Scientist: The target is a DUF493 domain-containing protein from Gammaproteobacteria: MNSKTPPDQTCSQDGFDLIDYPCDFAFKALCRVDKSAAESASEVMRQLVLAHVPESSLIETHVNQSRTGKFESVTLTVHLTAREELEAIYRSVSASPLVVMTL

The starting antibody Fv, numbered sequentially along each chain (H: heavy, L: light, target residues unprefixed), is: VH: QVQLVQSGAEVKKPGASVKVSCKASGYTFLLDHIHWVRQAPGQGLEWMGWILILIGDTNFAQIFQGRVTLTRDTSISTAYMDLNRLKSDDTAVYYCARVAYQRSPLSLTGMDVWGAGTTVTVSS VL: DIQMTQSPSSLSASVGDRVTITCQASQDVIKFLNWYQQQPGKAPKLLIYDASKLYTGVPSRFSGSGSGTDFTFTISSLQPEDIGTYYCQQAFGTYTFGGGTKLEIK

A model of the two together, with the target as the first chain:
């Protein structure tokens, strides 16, 4: 209980019991780059997030490629209203065959 | 301060199963992972798998697929490793270890907190 | 699974020496590589993560470098308490260890 983050749009990283919803949470997934694929990794990750939250909740998408171009990180900033959304997004993103790991 | 307290030593026969517990005391973050690593006598470290505390997702080294089950009970801050169909070469010290989630910058640490280990002896 | 090849398997050095250990991954792991020290009878201890980041409380004589497949761990001036076995570990979705390097003081 005893630690409290002031209300703002950024989630505390110190445990789910300390997070005040709603908040803005950054998801980061390290993904494989497949140039032959119909959709980019960022397009796929956005679709996985939007299965659980409205489009207006997906605030930002950033992509950074690895030096060799074999991998890219996709960072998605998402407005979360409840823990269930966080869990659903982690579950969907980590299950994708494109994802090496979540950060 | 986080500590991982493991269950006590086990002596098993070939073909049996073992379940090792790993209780986290102190602060436990649901985005952390609990890993299992074993070390046979005189040998190096061998990674077995991890479990994400938040949702219970797991990943395993290929050689342990189908023999190891990782679970957790968040109500008592405890992770479990079950290894079945034990063989004599499963004799080892079994460690649990925490990989911590960090937000600034977004990253995972290495295995920064380790249990003291649980000796499992498999003999006829 | 990603294989990690660590060299040398053992080495002997004097107090004050610069010690270098190398680790090669069977595929690109970017910077996701950790280094550990294990002293006899004890659990391993994290020294370096993300190839080059020094873990809190670890002396600055320890360092790591590299990316991709080739990584180097260095002790700039060996101390008597640095005896033990050192392990690299990739952290690229799985967490495979290298074979270890046993470090002894002459």
């Amino acid at each position: 209980m005893n630690s409290k983050t002031p209300p703002d749009q950024t989630c505390s990283q110190d445990g789910f019991d300390l997070i005040d919803y709603p908040c803005d949470f950054a998801f980061k997934a390290l993904c494989r780059v497949d140039k032959s694929a119909a959709e980019s990794a960022s397009e796929v990750m956005r679709q996985l997030v939007l299965a659980h939250v409205p489009e207006s909740s997906l605030i930002e998408t950033h992509v950074n490629q690895s030096r060799t171009g074999k991998f890219e990180s996709v960072t998605l900033t998402v407005h979360l209203t409840a823990r269930e959304e966080l869990e659903a997004i982690y579950r969907s993103v980590s299950a994708s065959p494109l994802v090496v790991m979540t950060l | 301060q986080v500590q991982l307290v493991q269950s006590g030593a086990e002596v098993k026969k070939p073909g049996a199963s073992v379940k090792v517990s790993c209780k986290a005391s102190g602060y436990t973050f649901l985005l952390d992972h609990i890993h299992w690593v074993r070390q046979a006598p005189g040998q190096g470290l061998e990674w077995m798998g991890w479990i994400l505390i938040l949702i219970g997702d797991t990943n395993f080294a290929q050689i342990f697929q189908g023999r190891v089950t990782l679970t957790r009970d968040t109500s008592i801050s405890t992770a479990y490793m079950d290894l079945n169909r034990l063989k004599s070469d499963d004799t080892a010290v079994y460690y649990c270890a925490r990989v911590a989630y960090q937000r600034s910058p977004l990253s995972l640490t290495g295995m920064d907190v380790w249990g003291a280990g649980t000796t499992v002896t498999v003999s006829s | 699974d990603i294989q990690m090849t660590q060299s040398p398997s053992s080495l002997s050095a004097s107090v004050g020496d610069r010690v270098t250990i190398t680790c090669q991954a069977s595929q690109d792991v970017i910077k996701f590589l950790n280094w550990y020290q294990q002293q006899p009878g004890k659990a391993p201890k994290l020294l370096i993560y993300d190839a080059s980041k020094l873990y809190t409380g670890v002396p600055s004589r320890f360092s790591g470098s590299g990316s991709g497949t080739d990584f180097t761990f260095t002790i700039s001036s060996l101390q008597p308490e640095d005896i033990g076995t050192y392990y690299c570990q990739q952290a690229f979705g799985t967490y495979t260890f290298g074979g270890g390097t046993k470090l002894e003081i002459k």

Colleague: Every structure and binding effect here is a computed prediction, not a measurement.

Scientist: What's the likely effect of L:F92→Y?

Colleague: Likely a large loss in binding. In CDR-L3, phenylalanine packs against target L30, F71 and V100. Tyrosine keeps only V100 and picks up M101. Its hydroxyl may suit this greasy patch poorly.

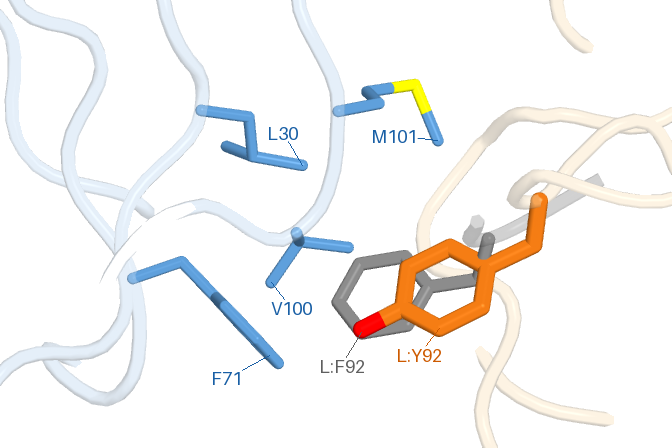
L:F92→Y beside target L30, F71, V100 and M101, with the old side chain gray, the new orange and the target blue. Dashes in these pictures mark polar contacts in a single prediction; the description keeps to bonds found in a majority of the models.

Scientist: How does H:Y101→L + H:L108→G + L:I30→F compare with the parent sequence?

Colleague: It is predicted to bind much more weakly. In CDR-H3, H:L101 loses F25, and H:G108 gives up a light touch on T102 and L103. L:F30 leaves target L30 and F71 for S66. Lost hydrophobic packing is a plausible cause, though no swap is isolated.

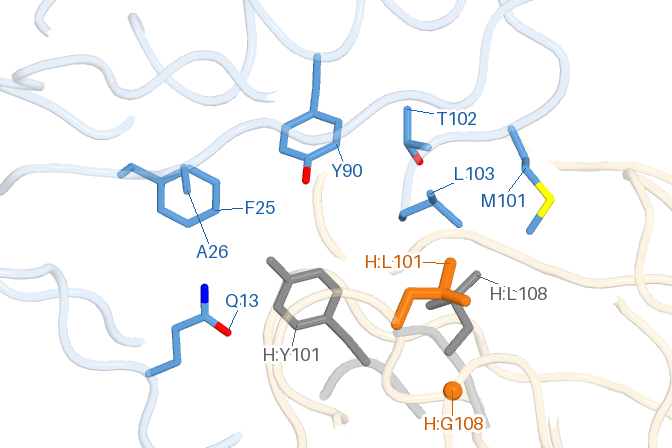
H:Y101→L + H:L108→G near F25, T102 and L103.

Scientist: Does L:G93→A sacrifice binding strength?

Colleague: Yes, heavily, in the prediction. Glycine grazes V100 and M101, while the mutant has no reliable pose. Perhaps the loop needs glycine's flexibility or lacks room for a methyl.

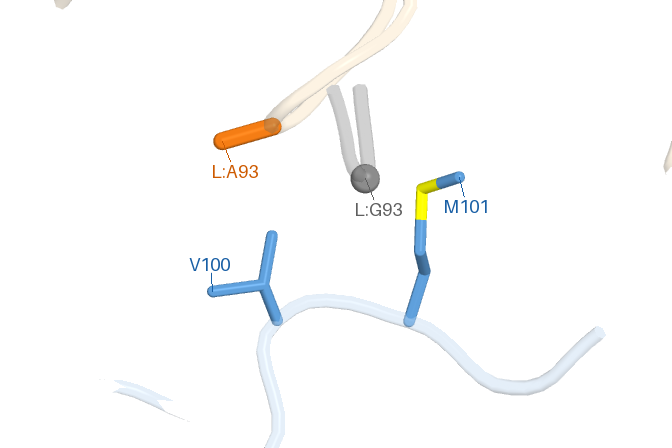
L:G93→A laid onto the earlier pose, beside V100 and M101.

Scientist: What should L:D28→E do?

Colleague: Likely improve binding, so it joins the parent sequence. Both acids rest on F71 from CDR-L1, so that contact doesn't explain it. Elsewhere, H:T28 gains a hydrogen bond to G15's backbone, and H:S107 meets L103.

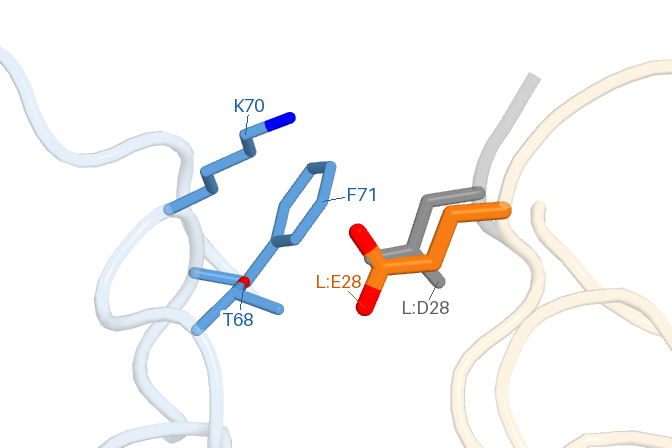
L:D28→E near T68, K70 and F71.

Scientist: Describe how H:F29→W + H:L106→F binds.

Colleague: More tightly than the parent sequence, the prediction says, and both swaps carry forward. H:W29 loses a backbone hydrogen bond to D17. But where H:L106 had no stable contact, phenylalanine lies across N64, Q65, S66 and S73. That broad ring may supply the gain, though the swaps come together.

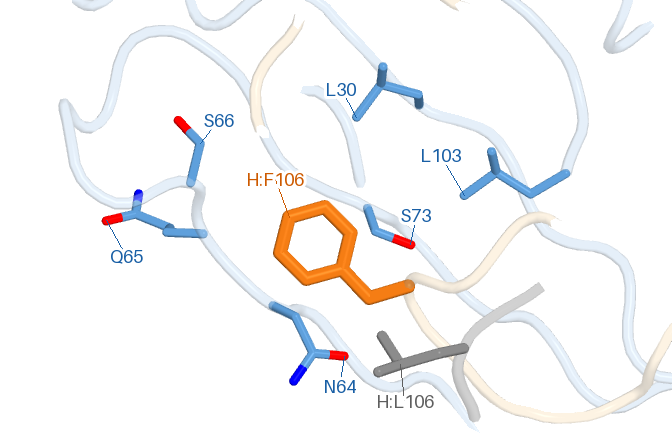
H:L106→F near N64, Q65, S66 and S73, with the old binder laid onto the new pose.

Scientist: Does H:T28→N + H:L30→G cost any strength?

Colleague: No, predicted strength is preserved, and the parent sequence stays. Asparagine keeps the hydrogen bond to G15 but loses D17, and glycine abandons R83. These CDR-H1 contacts seem dispensable.

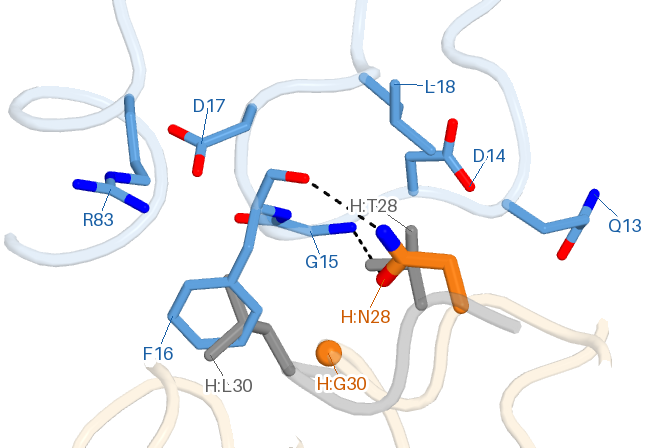
H:T28→N + H:L30→G near G15, F16, D17 and R83.

Scientist: What's the likely effect of L:F92→Y on this parent sequence?

Colleague: Likely a large loss again. This time tyrosine keeps target L30, F71 and V100, so lost packing there can't explain both results. The cost of burying a hydroxyl could.

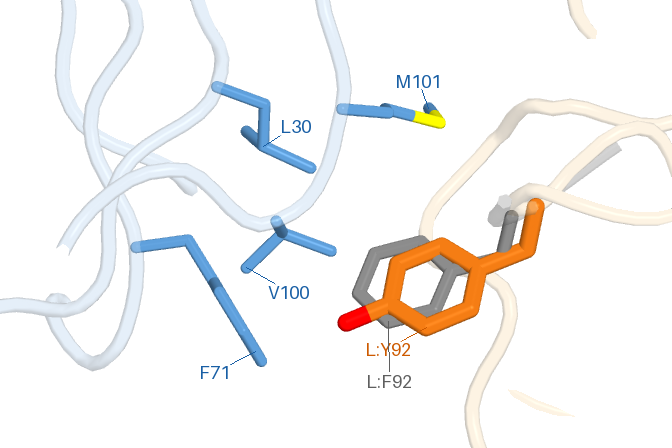
L:F92→Y against target L30, F71, V100 and M101.

Scientist: How does H:L52→F + H:P105→E + L:F92→L compare?

Colleague: It is expected to bind much like the parent sequence, which stays. H:F52 retains Y90, and H:E105 settles against T75, which proline only brushed. L:L92 lets go of target L30 but still offers F71 and V100 a nonpolar surface.

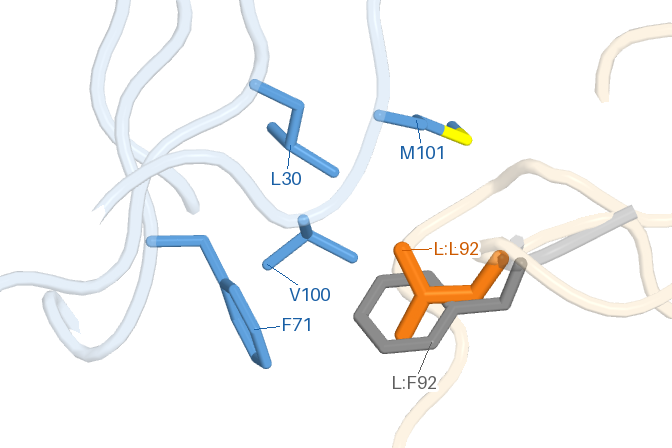
L:F92→L beside target L30, F71, V100 and M101.

Scientist: Does H:L30→F + H:L108→S + L:F92→M sacrifice strength?

Colleague: Yes, predicted strength drops. H:F30 moves from R83 to I19, and L:M92 loses V100. Small, polar H:S108 gives up leucine's packing on M101 and L103. Thinner cover of this hydrophobic stretch may be responsible.

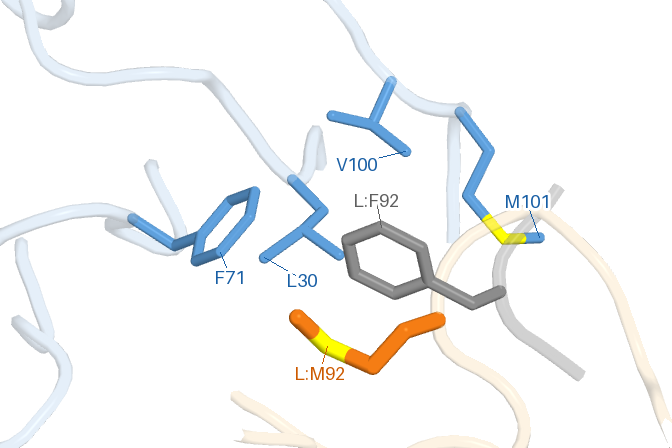
L:F92→M beside target L30, F71, V100 and M101.

Scientist: What would H:L31→T + H:S107→V do?

Colleague: Likely weaken binding greatly. H:T31 trades F25 for Y90, and H:V107 loses serine's backbone hydrogen bond to K28. The pose shifts, and H:Y101 also leaves F25. Both new residues branch near the backbone, so either might disturb its loop.

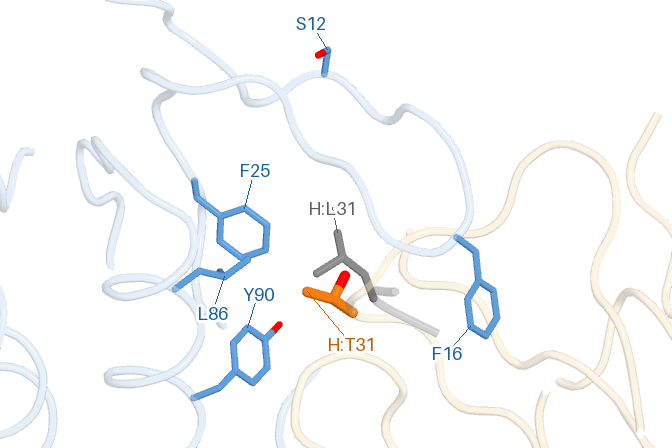
H:L31→T near F25 and Y90.

Scientist: How does the L:E28→S mutant bind?

Colleague: Far more weakly than the parent sequence, by prediction, with no dependable pose. Glutamate only skims T68, K70 and F71, so packing explains little. Its negative charge near K70 may matter.

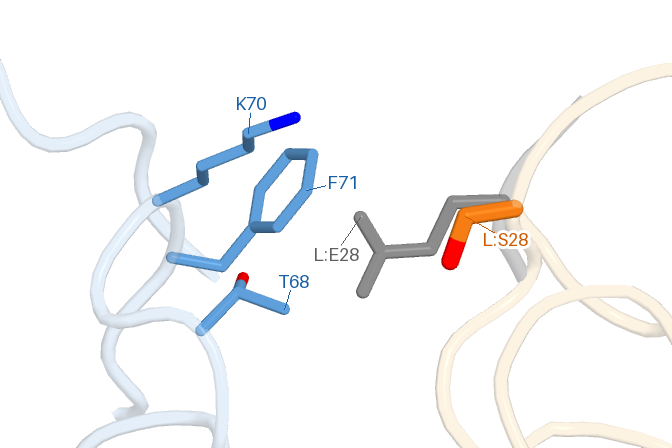
L:E28→S laid onto the earlier pose, near T68, K70 and F71.

Scientist: Does L:E28→D + L:F92→L give up strength?

Colleague: No, computed strength holds, and the parent sequence is unchanged. Aspartate keeps the charge and brushes T68 and F71, while leucine moves from target L30 and F71 toward M101, retaining V100. Glutamate's earlier advantage may depend on context.

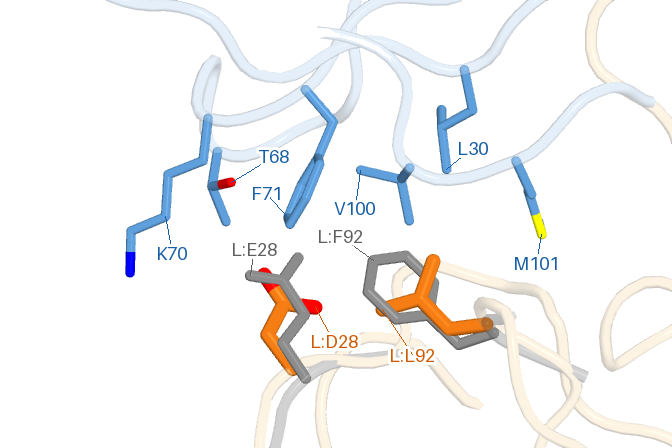
L:E28→D + L:F92→L near T68, F71, V100 and M101.

Scientist: What's the likely effect of H:L30→K + H:Y101→F + H:R103→K?

Colleague: Likely a large loss. H:K30 meets D17 but brings positive charge close to R83. H:F101 keeps F25 but loses tyrosine's hydrogen bond to A26's backbone, and H:K103 loses T10 and A26. The pose shifts; repulsion and the missing bond could both contribute.

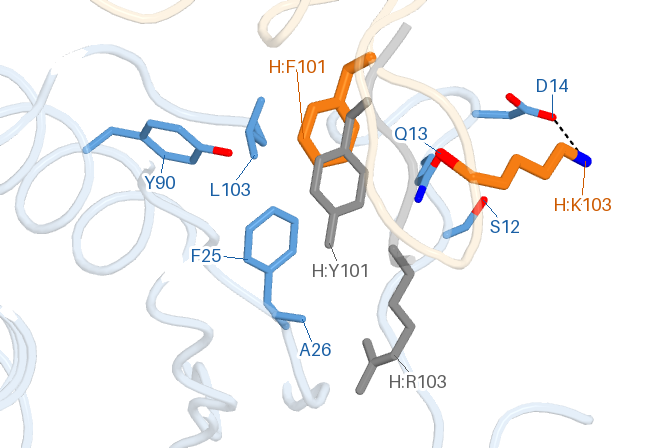
H:Y101→F + H:R103→K near Q13, F25, A26 and L103.

Scientist: Describe how H:H33→R + H:L52→F + L:F92→L binds.

Colleague: It is predicted to bind more tightly, and becomes the parent sequence. In CDR-H1, histidine hardly reaches T102, whereas the longer arginine hydrogen-bonds to it. H:F52 stays on Y90, and L:L92 shifts to V100 and M101. Those two appeared earlier in a neutral mutant, which points to arginine without isolating it.

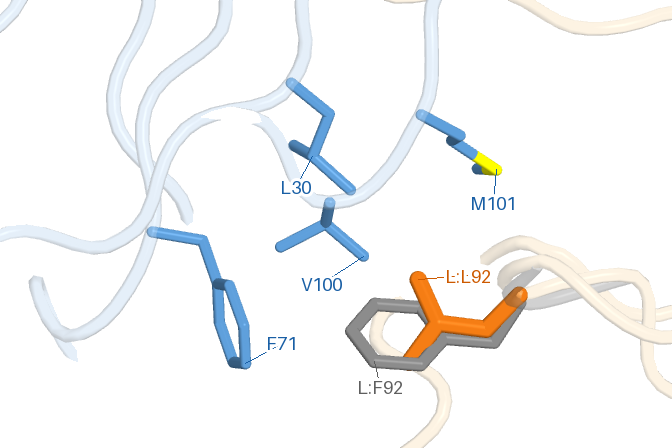
L:F92→L beside target L30, F71, V100 and M101.

Scientist: Does H:R103→F sacrifice strength?

Colleague: No, modelled strength is preserved, and the parent sequence keeps arginine. It packs on T10 and A26 and hydrogen-bonds to D24's backbone. Phenylalanine instead covers C11, S12, Q13 and F25, while H:F106 leaves N64 through S66. Gains and losses seem to cancel.

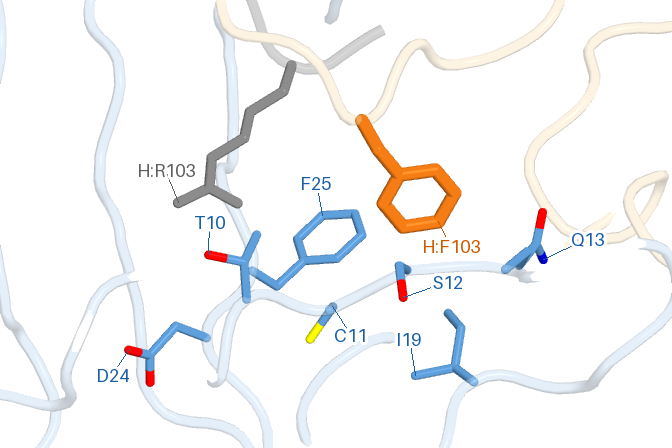
H:R103→F near T10, C11, S12, Q13, D24 and F25.

Scientist: What should H:F52→G + H:Q102→D do?

Colleague: Likely nothing much to binding, so neither is kept. Glycine loses Y90, though H:L30 and H:L31 gain backbone hydrogen bonds to Q13. H:D102 keeps the bond to K28, presumably because it comes from the binder's backbone.

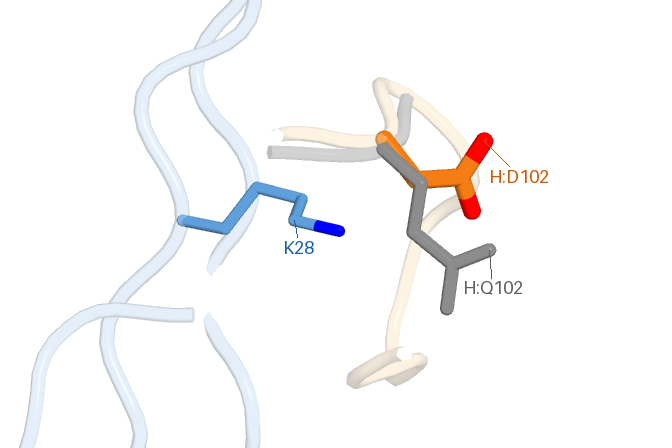
H:Q102→D beside K28.

Scientist: How does L:L92→F compare with the parent sequence?

Colleague: It is predicted to bind about equally, so leucine stays. Phenylalanine regains target L30 and F71, keeps V100 and drops M101. Either nonpolar residue serves, suggesting that the last gain came from the heavy chain.

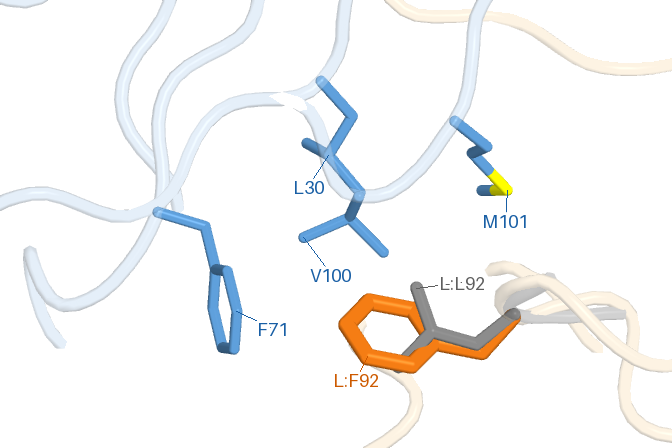
L:L92→F against target L30, F71, V100 and M101.

Scientist: Which design is best overall?

Colleague: The one with H:F29→W + H:H33→R + H:L52→F + H:L106→F + L:D28→E + L:F92→L, predicted to bind far better than the start, with a confident interface: VH: QVQLVQSGAEVKKPGASVKVSCKASGYTWLLDRIHWVRQAPGQGLEWMGWIFILIGDTNFAQIFQGRVTLTRDTSISTAYMDLNRLKSDDTAVYYCARVAYQRSPFSLTGMDVWGAGTTVTVSS VL: DIQMTQSPSSLSASVGDRVTITCQASQEVIKFLNWYQQQPGKAPKLLIYDASKLYTGVPSRFSGSGSGTDFTFTISSLQPEDIGTYYCQQALGTYTFGGGTKLEIK

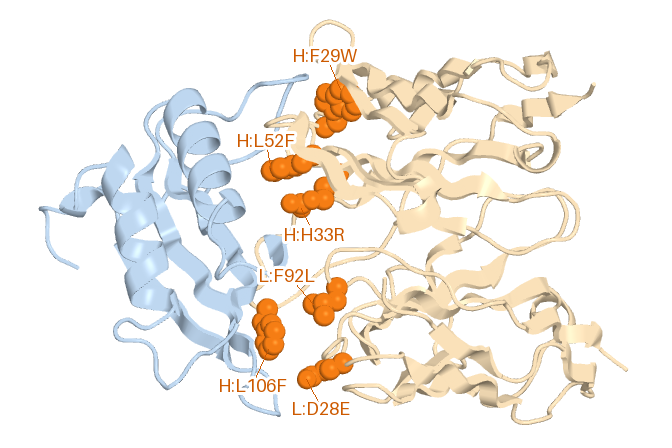
The final complex, target pale blue and binder pale orange, with side chains that differ from the start as orange spheres.

Scientist: So what does this target want from a binder?

Colleague: The predictions favor nonpolar cover for its exposed strands. L:I30, L:F32, H:L108 and leucine or phenylalanine at L:92 cover the patch of target L30, F71, V100, M101 and L103. H:L31 and H:Y101 meet F25, and H:F106 lies over N64 through S66. On the helix, H:L54 and H:I55 pack around E87 and Y90, though neither is varied here.

Hydrogen bonds complete the fit: H:R33 to T102, H:Y101 to A26, and the CDR-H3 backbone to K28. H:28, H:52, H:102 and H:103 appear more tolerant.

The predictions favor keeping an acid at L:28 and glycine at L:93, and avoiding tyrosine at L:92. Less certainly, because these swaps come in groups, they disfavor positive charge near R83, shrinking H:L108, and replacing H:L31, H:Y101, H:S107 or L:I30.